Scientist: The target is an anti-sigma factor antagonist from Micromonosporaceae, possibly just one domain of it: MAEFAATISEGPGHIRVALAGDCDLAVRDQLSEALLAAVSRCETVVVDLTAVDFLDSSGLHGLVAAHRAAIARGGRLFVENPTGSVAAVLDLTGVGGLLSRNGQGHDPAGGEDR

The starting antibody Fv, numbered sequentially along each chain, is: VH: QVQLVQSGAEVKKPGSSVKVSCKASGGSSELRNLSWVRQAPGQGLEWMGWINTEYGLYNYAQKFQGRVIITADESSNTAYMELNSLKSEDTAVYYCAKLSELTEYEGGELKELNYPIWGQGTMVTVSS VL: DIVLTQTPLSLPVSLGDQASISCRSSQSYDNSWYGSEQHWYLQKPGQSPKLLIYKVSNRFSGVPDRFSGSGSGTDFTLKISRVEAEDLGVYFCSQKLWNGYMTFGAGTKLELK

The predicted pose of the binder on its target:
């Protein structure tokens, strides 16, 4: 049984959110709640995708929303350790560039008020 | 089959603006990873920018920052590229294109784009 | 922005020759999660560009096996083992980043001597 889990732990200067299982519509509220709680507690949030087996558009929207919430409060959120289909989806959508450790902490340069 | 159909050729005066449309048709159409690329006569390809409306993502090449606006109307499945303050060196064929090898992820399986998809091109001529 | 430098810009050949085109990126942007998004296109007069090689070394459907791609990091190469008349045109290297940003080299014109 691939049950969704979000495990929060603290590290030096950051909060780590380890996600497991399927990050889809069924867990959208749990995912969002865990990520936003982490964002409110620390300037730097690292989302560990090592144990994530499946990531769909609902999961991606949750990650993007949490990233934008972090930016809005002057912090940052990025992901680590995607593999297989999760890594492919991040690349396909362009979201991987937004959420990478080496990514910019703000919207792309063409993202002026719309 | 997915097709990208662009608006027709335009002749513009220096200092004016042009807005080129790109409509995706022929299936379940998506504005994901849609790029705009231009090619001046006898010159190479220049990437101008990219849009993914599903996630609100946009990016422009530095050369066009402040002059280009890429937008989309999801209800009509149409993207637009607007280039302002036109100069003679902006004379080019403008393409919209889906240049990603992968187009979607579905049900735990990857779906691949079999080949890139280019619009037919829109010639924009800027002359005094 | 990433700059792709192609060499040579013009490559005169005789039919049957081997040909080699270099593409050098100003920065290494290998996609560490999913692999490199370095590609090669051929454009013939009056046509849109056609994909030849994707992700460094993979031939696109219908591309003859006389075409091969190689490279890593910042250095990429396209080779044609025996040039045929249909191979003439302008070759572009390209590179795409995870954030949707993309760039093209200036092109290499493969032409008869």
């Amino acid at each position: 049984m691939a049950e969704f889990a979000a495990t929060i732990s603290e590290g030096p200067g950051h909060i780590r959110v380890a996600l497991a299982g399927d990050c889809d519509l069924a867990v959208r509220d749990q995912l969002s709640e865990a990520l936003l709680a982490a964002v409110s507690r620390c300037e730097t949030v690292v989302v560990d995708l090592t144990a994530v087996d499946f990531l769909d558009s609902s999961g991606l929207h949750g990650l993007v929303a949490a990233h934008r919430a972090a930016i809005a409060r002057g912090g940052r959120l990025f992901v680590e350790n995607p593999t297989g289909s999760v890594a492919a989806v991040l690349d396909l959508t362009g979201v991987g560039g937004l959420l990478s450790r080496n990514g910019q902490g703000h919207d792309p340069a063409g993202g002026e008020d719309r | 089959q997915v097709q990208l159909v662009q608006s027709g050729a335009e002749v513009k005066k220096p200092g004016s603006s042009v807005k080129v449309s790109c409509k995706a048709s022929g299936g379940s159409s998506e504005l994901r990873n849609l790029s705009w690329v231009r090619q001046a006569p006898g010159q190479g390809l220049e990437w101008m920018g990219w849009i993914n409306t599903e996630y609100g993502l946009y990016n422009y090449a530095q050369k066009f920052q402040g002059r280009v606006i890429i937008t989309a109307d999801e209800s009509s499945n149409t993207a637009y590229m607007e280039l302002n303050s036109l100069k003679s060196e902006d004379t080019a064929v403008y393409y919209c294109a889906k240049l990603s090898e992968l187009t979607e992820y579905e049900g735990g399986e990857l779906k691949e784009l079999n080949y890139p998809i280019w619009g037919q091109g829109t010639m924009v001529t800027v002359s005094s | 922005d990433i700059v792709l430098t192609q060499t040579p810009l013009s490559l005169p050949v005789s039919l049957g020759d081997q040909a080699s085109i270099s593409c050098r990126s100003s920065q290494s942007y290998d996609n560490s999660w999913y692999g490199s998004e370095q590609h090669w296109y051929l454009q013939k007069p009056g046509q849109s560009p056609k994909l030849l090689i994707y992700k460094v070394s993979n031939r696109f459907s219908g591309v003859p096996d006389r075409f091969s791609g190689s490279g890593s990091g910042t250095d990429f190469t396209l080779k044609i083992s025996r040039v045929e008349a249909e191979d003439l045109g302008v070759y572009f290297c390209s590179q795409k980043l995870w954030n949707g940003y993309m760039t093209f080299g200036a092109g290499t014109k493969l032409e008869l001597k």

Colleague: All the structures are computer models, and every effect on binding is predicted from them rather than measured.

Scientist: Heavy E54 grazes target S57 and H61, while light W98 lies against target G96, G97 and S100. Would you expect heavy E54H + light W98H to loosen the binder's hold?

Colleague: Yes, the predicted hold is far looser, so the start remains the incumbent. The mutant has no reliable docked position. Histidine may cover the target's glycines less well than tryptophan, but either edit could be responsible.

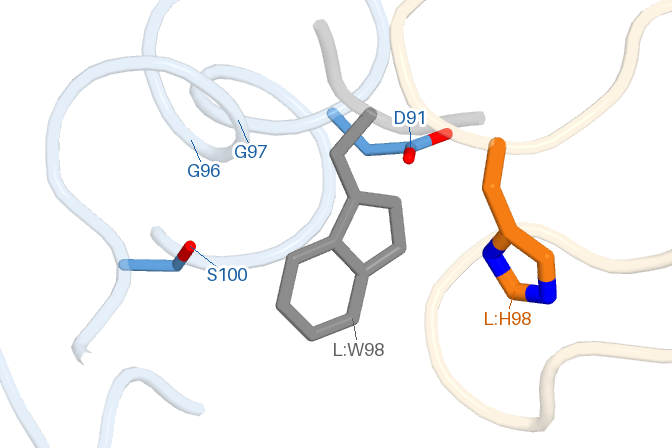
Light W98H near target G96, G97 and S100, with the old side chain gray, the new one orange and target residues blue. In every panel, a dashed line is a polar contact in that particular model; some don't hold up in repeat predictions, and the text doesn't count them.

Scientist: Heavy L31 has no lasting contact. Heavy Y55 nestles among target L60, H61, T93 and V95, its backbone hydrogen-bonding to R68. Does the heavy L31K + Y55F mutant hold on more tightly?

Colleague: In the model, yes, and it becomes the incumbent. Heavy K31 stays unengaged and F55 keeps the tyrosine's contacts. The pose shifts: heavy E54 gains a hydrogen bond to target H61, while heavy G56 loses one to target R68. That largely nonpolar patch may prefer a ring without a hydroxyl, though neither edit is isolated.

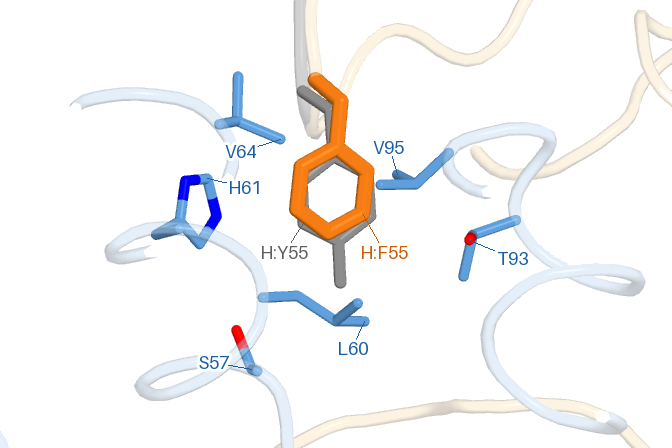
Heavy Y55F near target L60, H61, T93 and V95.

Scientist: Light Y34 rests on target A87 and D91. Could light Y34D boost binding?

Colleague: No, predicted binding stays about level, and the incumbent stands. The aspartate touches target A87 and A88 and makes a backbone hydrogen bond with D91, which may make up for the missing ring.

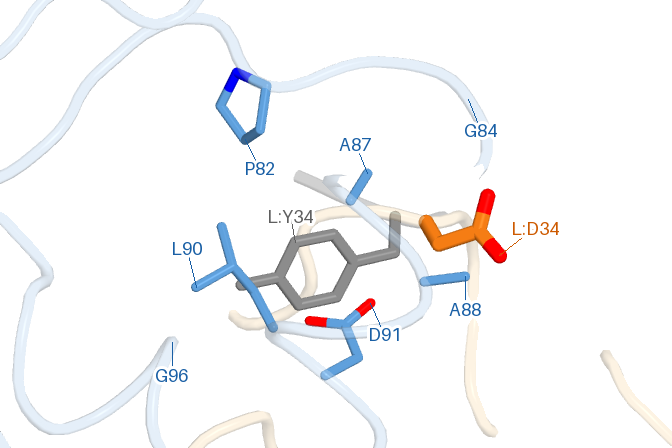
Light Y34D near target A87, A88 and D91.

Scientist: Heavy N33 hydrogen-bonds to the backbone of target L92 and touches T93; heavy L110 leans on target V89. What consequence does heavy N33D + L110N have?

Colleague: Predicted binding becomes much weaker, so we drop both. Neither new residue keeps a stable contact, and the pose moves. A charge beside the target's backbone and a polar group against its valine could both be costly.

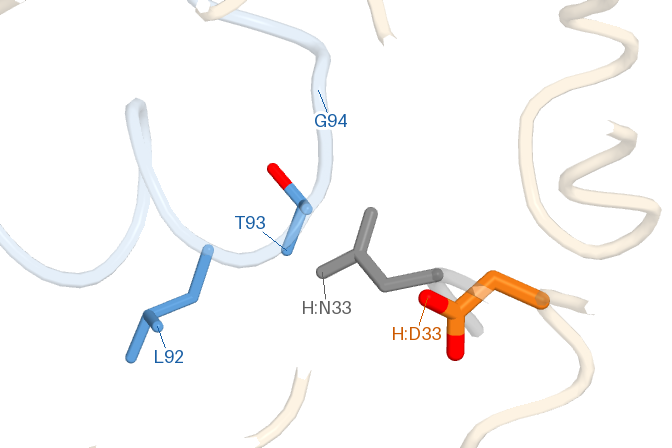
Heavy N33D near target L92, T93 and G94.

Scientist: Would you expect heavy N33V, replacing that same asparagine at target L92 and T93, to loosen the hold?

Colleague: No, it tightens the predicted hold, giving a new incumbent. Valine still touches target T93 and bonds to L92 backbone to backbone, which needs no polar side chain. The pose adjusts, bringing heavy R32 onto target L92 and heavy Y105 onto target S85. A compact nonpolar group probably sits more comfortably here.

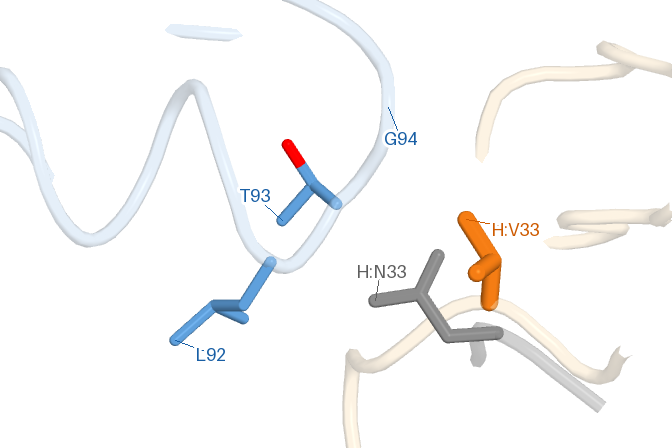
Heavy N33V near target L92, T93 and G94.

Scientist: Light W33 spans target V79, P82, G96 and S100. Does the light W33N mutant grip more tightly?

Colleague: Seemingly not; its predicted grip loosens sharply, and we keep the tryptophan. Asparagine only brushes target P82 and A87. It is probably too small and polar to replace a broad ring on this mostly nonpolar surface.

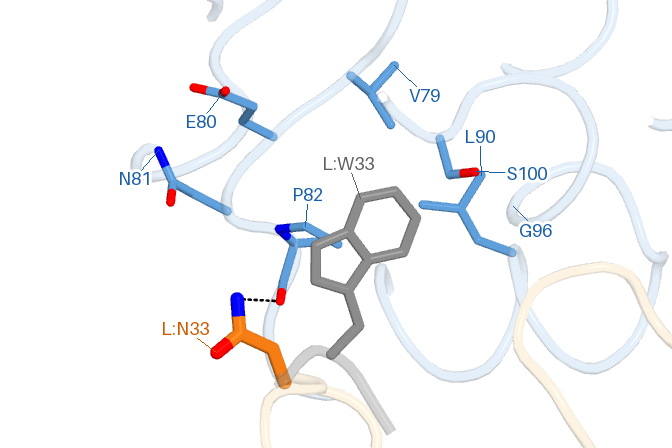
Light W33N near target V79, P82, G96 and S100.

Scientist: Heavy E54 hydrogen-bonds to target H61, and heavy Y105 touches target S85. Could heavy E54L + Y105N boost binding?

Colleague: No, it is predicted to reduce binding greatly, so the incumbent stays. Leucine hardly reaches target H61, the asparagine finds no regular partner, and heavy R32 and V33 lose their hold around target L92. Leucine's inability to hydrogen-bond through its side chain may matter, but the edits come together.

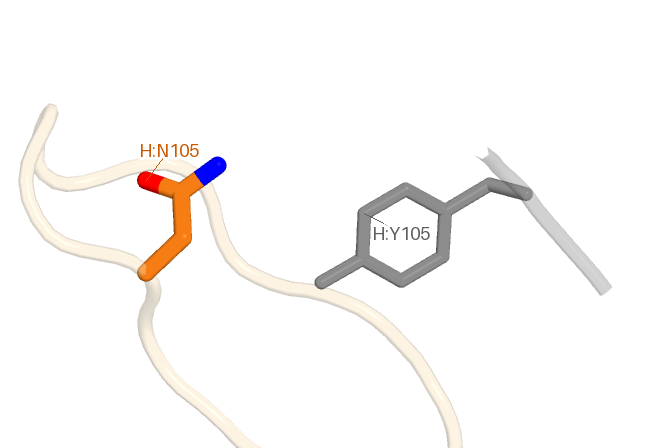
Heavy Y105N, with the old binder laid onto the new pose and no target residue close enough to draw.

Scientist: Heavy L57 sits against target V95, L98 and D107. What consequence does heavy L57G have?

Colleague: Binding is predicted to become far weaker, and the leucine stays. No trustworthy pose emerges. Glycine removes the side chain that covered target V95 and L98, and may also make CDR-H2 floppier.

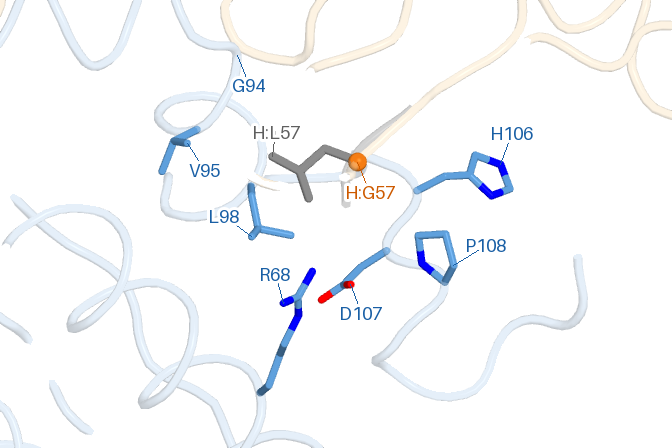
Heavy L57G laid onto the earlier design's pose, near target V95, L98 and D107.

Scientist: Heavy Y58 lies on target H106 and P108, and heavy Y105 on target S85. Would you expect heavy Y58F + Y105I to loosen the hold?

Colleague: No, the predicted hold is about the same, and so the incumbent stays. Phenylalanine keeps both contacts, while isoleucine just grazes target F54. The hydroxyl at heavy 58 and the ring at heavy 105 both look dispensable here, which points suspicion toward heavy E54L in the earlier pair.

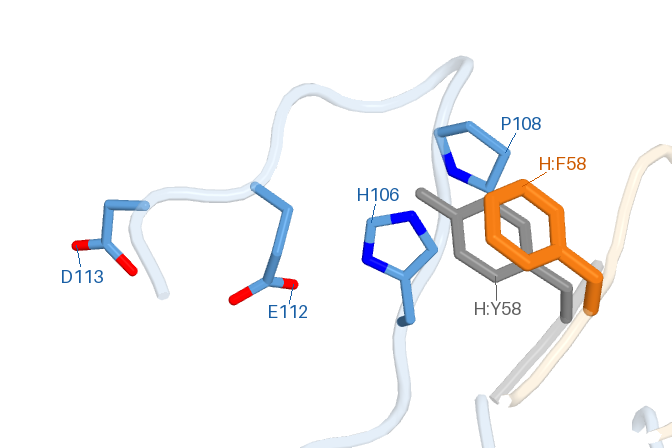
Heavy Y58F near target H106 and P108.

Scientist: Neither heavy E101 nor light G100 makes a lasting contact. Does the heavy E101Q + light G100Q mutant hold on more tightly?

Colleague: Yes, by prediction, and it takes over as incumbent. Heavy Q101 settles against target L92, and light Q100 hydrogen-bonds to both the backbone and side chain of target D91. Heavy L99 also reaches target L92, and heavy E112 reaches target S85 and A88. Removing a negative charge near the target's aspartate and supplying a hydrogen-bond donor could both help.

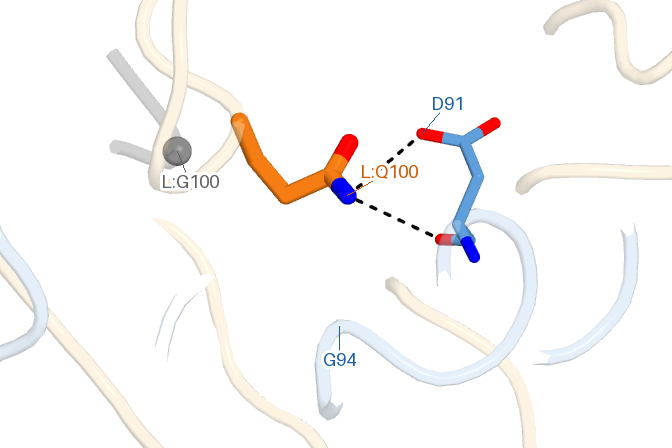
Light G100Q near target D91 and G94.

Scientist: Heavy F55 contacts target L60, H61, T93 and V95, with its backbone bonded to R68. Heavy G56 skims target R68, D107 and P108. Could heavy F55V + G56P boost binding?

Colleague: No, predicted binding falls steeply, and neither edit is kept. Valine touches target V64 and V95 and retains the backbone bond, but misses L60, H61 and T93. Proline engages target R68 and P108, yet heavy E54 loses its bond to target H61. Valine may underfill the site, and proline may distort the loop.

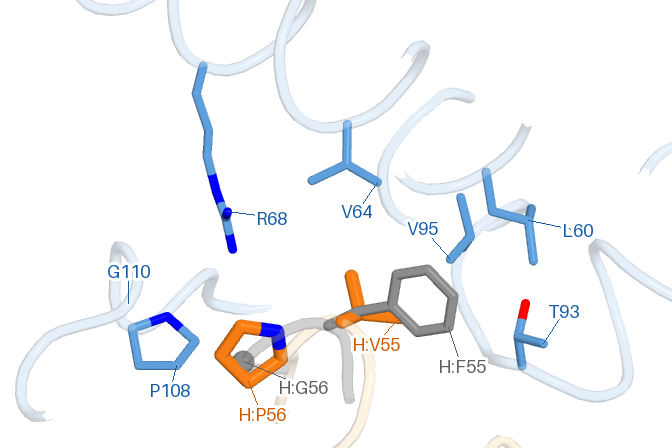
Heavy F55V + G56P near target L60, V64, R68, V95 and P108.

Scientist: Heavy E112 rests against target S85 and A88. What consequence does heavy E112H have?

Colleague: Essentially none is predicted, so we stay with the incumbent. Histidine keeps both contacts and adds target G84. These small residues apparently have no particular need for a negative partner.

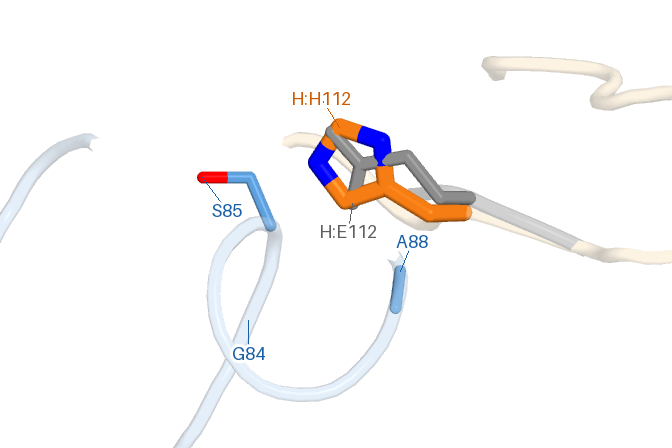
Heavy E112H near target G84, S85 and A88.

Scientist: Heavy V33 has its backbone bond to target L92 and touches T93, and heavy E112 still meets target S85 and A88. Would you expect heavy V33W + E112S to loosen the hold?

Colleague: Yes, it loosens in the model, and the incumbent remains. Tryptophan lies on target L92 and T93 and bonds to the L92 backbone, but serine loses touch. The pose shifts, pulling heavy F55 off target T93 and heavy L57 off target L98. The bulky ring may displace its neighbors, though the serine could contribute.

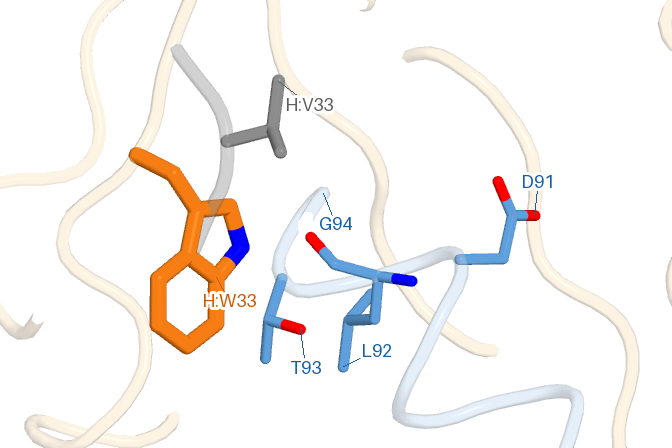
Heavy V33W near target D91, L92 and T93.

Scientist: Heavy E54 touches and hydrogen-bonds to target H61, while heavy Q101 leans on target L92. Does the heavy E54D + Q101W mutant bind more tightly?

Colleague: Seemingly not; the predicted grip is far looser, so both are discarded. Aspartate keeps the hydrogen bond without the packing. Tryptophan spreads over target S85, A88 and L92, while heavy E112 loses target A88. Shorter reach or crowding might be involved, but the contacts don't explain so large a drop.

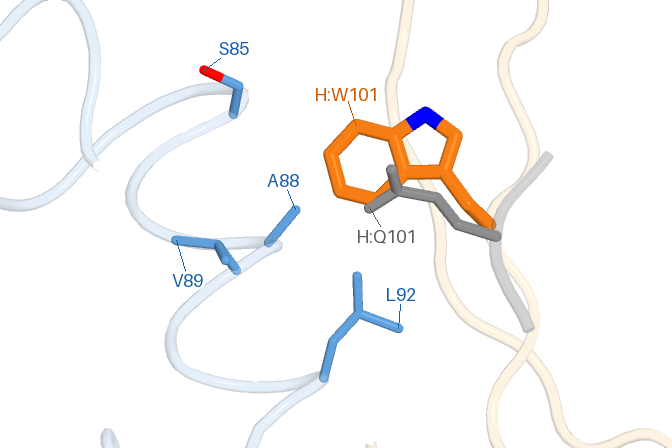
Heavy Q101W near target S85, A88 and L92.

Scientist: Heavy L57 covers target V95 and L98. Heavy Y58 touches target P108 and now hydrogen-bonds to R114. Could heavy L57P + Y58F boost binding?

Colleague: No, it is expected to reduce binding heavily, leaving the incumbent in place. Proline only skims target H106 and P108, and phenylalanine keeps P108 but loses the hydrogen bond. The pose moves, and heavy R32, V33 and L99 let go of target L92. Proline is the likelier cause, since heavy Y58F was tolerated earlier.

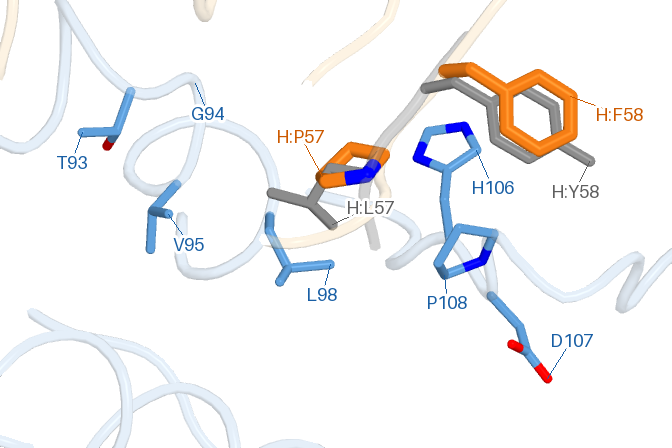
Heavy L57P + Y58F near target V95, L98, H106 and P108.

Scientist: Heavy V33 sits at target L92 and T93, and light N99 hydrogen-bonds to the backbone of target Q104. What consequence does heavy V33K + light N99H have?

Colleague: Predicted binding becomes weaker, so we keep the incumbent. Lysine preserves valine's contacts and adds a bond to the backbone of target D91, but light Q100 loses both its bonds to that residue. The histidine finds no stable partner. Lysine may compete with the glutamine, and losing the asparagine's bond may also hurt.

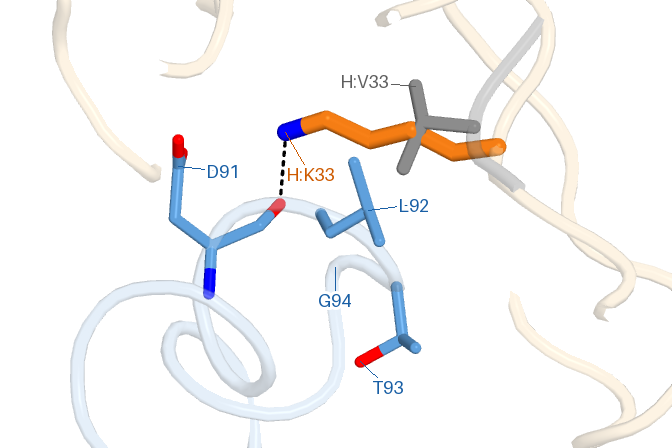
Heavy V33K near target D91, L92 and T93.

Scientist: With heavy V33 at target L92 and T93, and heavy L57 on target V95 and L98, would you expect heavy V33A + L57I to loosen the hold?

Colleague: Yes, the modelled hold loosens, and the incumbent stands. Alanine keeps the backbone bond but misses target T93, while isoleucine keeps target V95 but misses L98. Light Q100 also loses its bond to the side chain of target D91. The smaller alanine and the differently branched isoleucine may each fit less snugly.

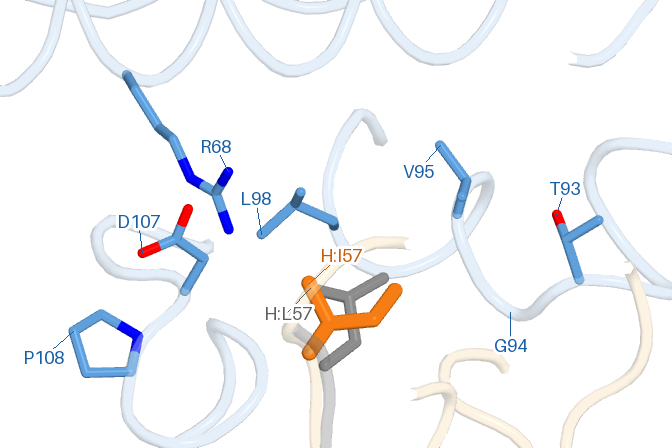
Heavy L57I near target G94, V95 and L98.

Scientist: Which design comes out best overall?

Colleague: The one carrying heavy L31K + N33V + Y55F + E101Q and light G100Q. Its modelled interface is confident, and it is predicted to bind far better than the start.

Its sequence is: VH: QVQLVQSGAEVKKPGSSVKVSCKASGGSSEKRVLSWVRQAPGQGLEWMGWINTEFGLYNYAQKFQGRVIITADESSNTAYMELNSLKSEDTAVYYCAKLSQLTEYEGGELKELNYPIWGQGTMVTVSS VL: DIVLTQTPLSLPVSLGDQASISCRSSQSYDNSWYGSEQHWYLQKPGQSPKLLIYKVSNRFSGVPDRFSGSGSGTDFTLKISRVEAEDLGVYFCSQKLWNQYMTFGAGTKLELK

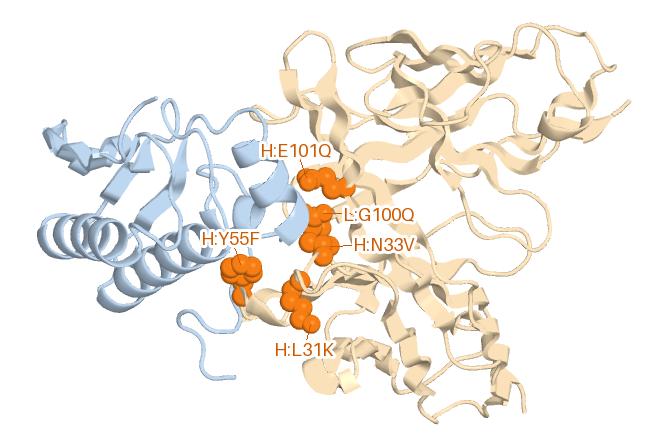
The whole final complex, target pale blue and binder pale orange, with side chains that differ from the start as orange spheres.

Scientist: So what does this target want from a binder?

Colleague: The predictions favor a close fit along target D91 to L98. Target D91 takes hydrogen bonds from light Q100 and heavy N114, and a salt bridge from light K96. Target L92 is surrounded by heavy R32, L99 and Q101, with compact, nonpolar heavy V33 bonded to its backbone.

They also favor leucine at heavy 57 for target V95 and L98, and tryptophan at light 33 for target V79 and P82; single edits support both. Paired edits suggest phenylalanine at heavy 55 for the patch around target L60, glutamate at heavy 54 for target H61, and keeping light W98. Light 34 and heavy 58, 105 and 112 accept some substitutions.

The models argue against shrinking the nonpolar anchors and, less certainly, against proline at heavy 56 or 57, charge or bulk at heavy 33, and new contacts that displace existing ones around target D91 and L92.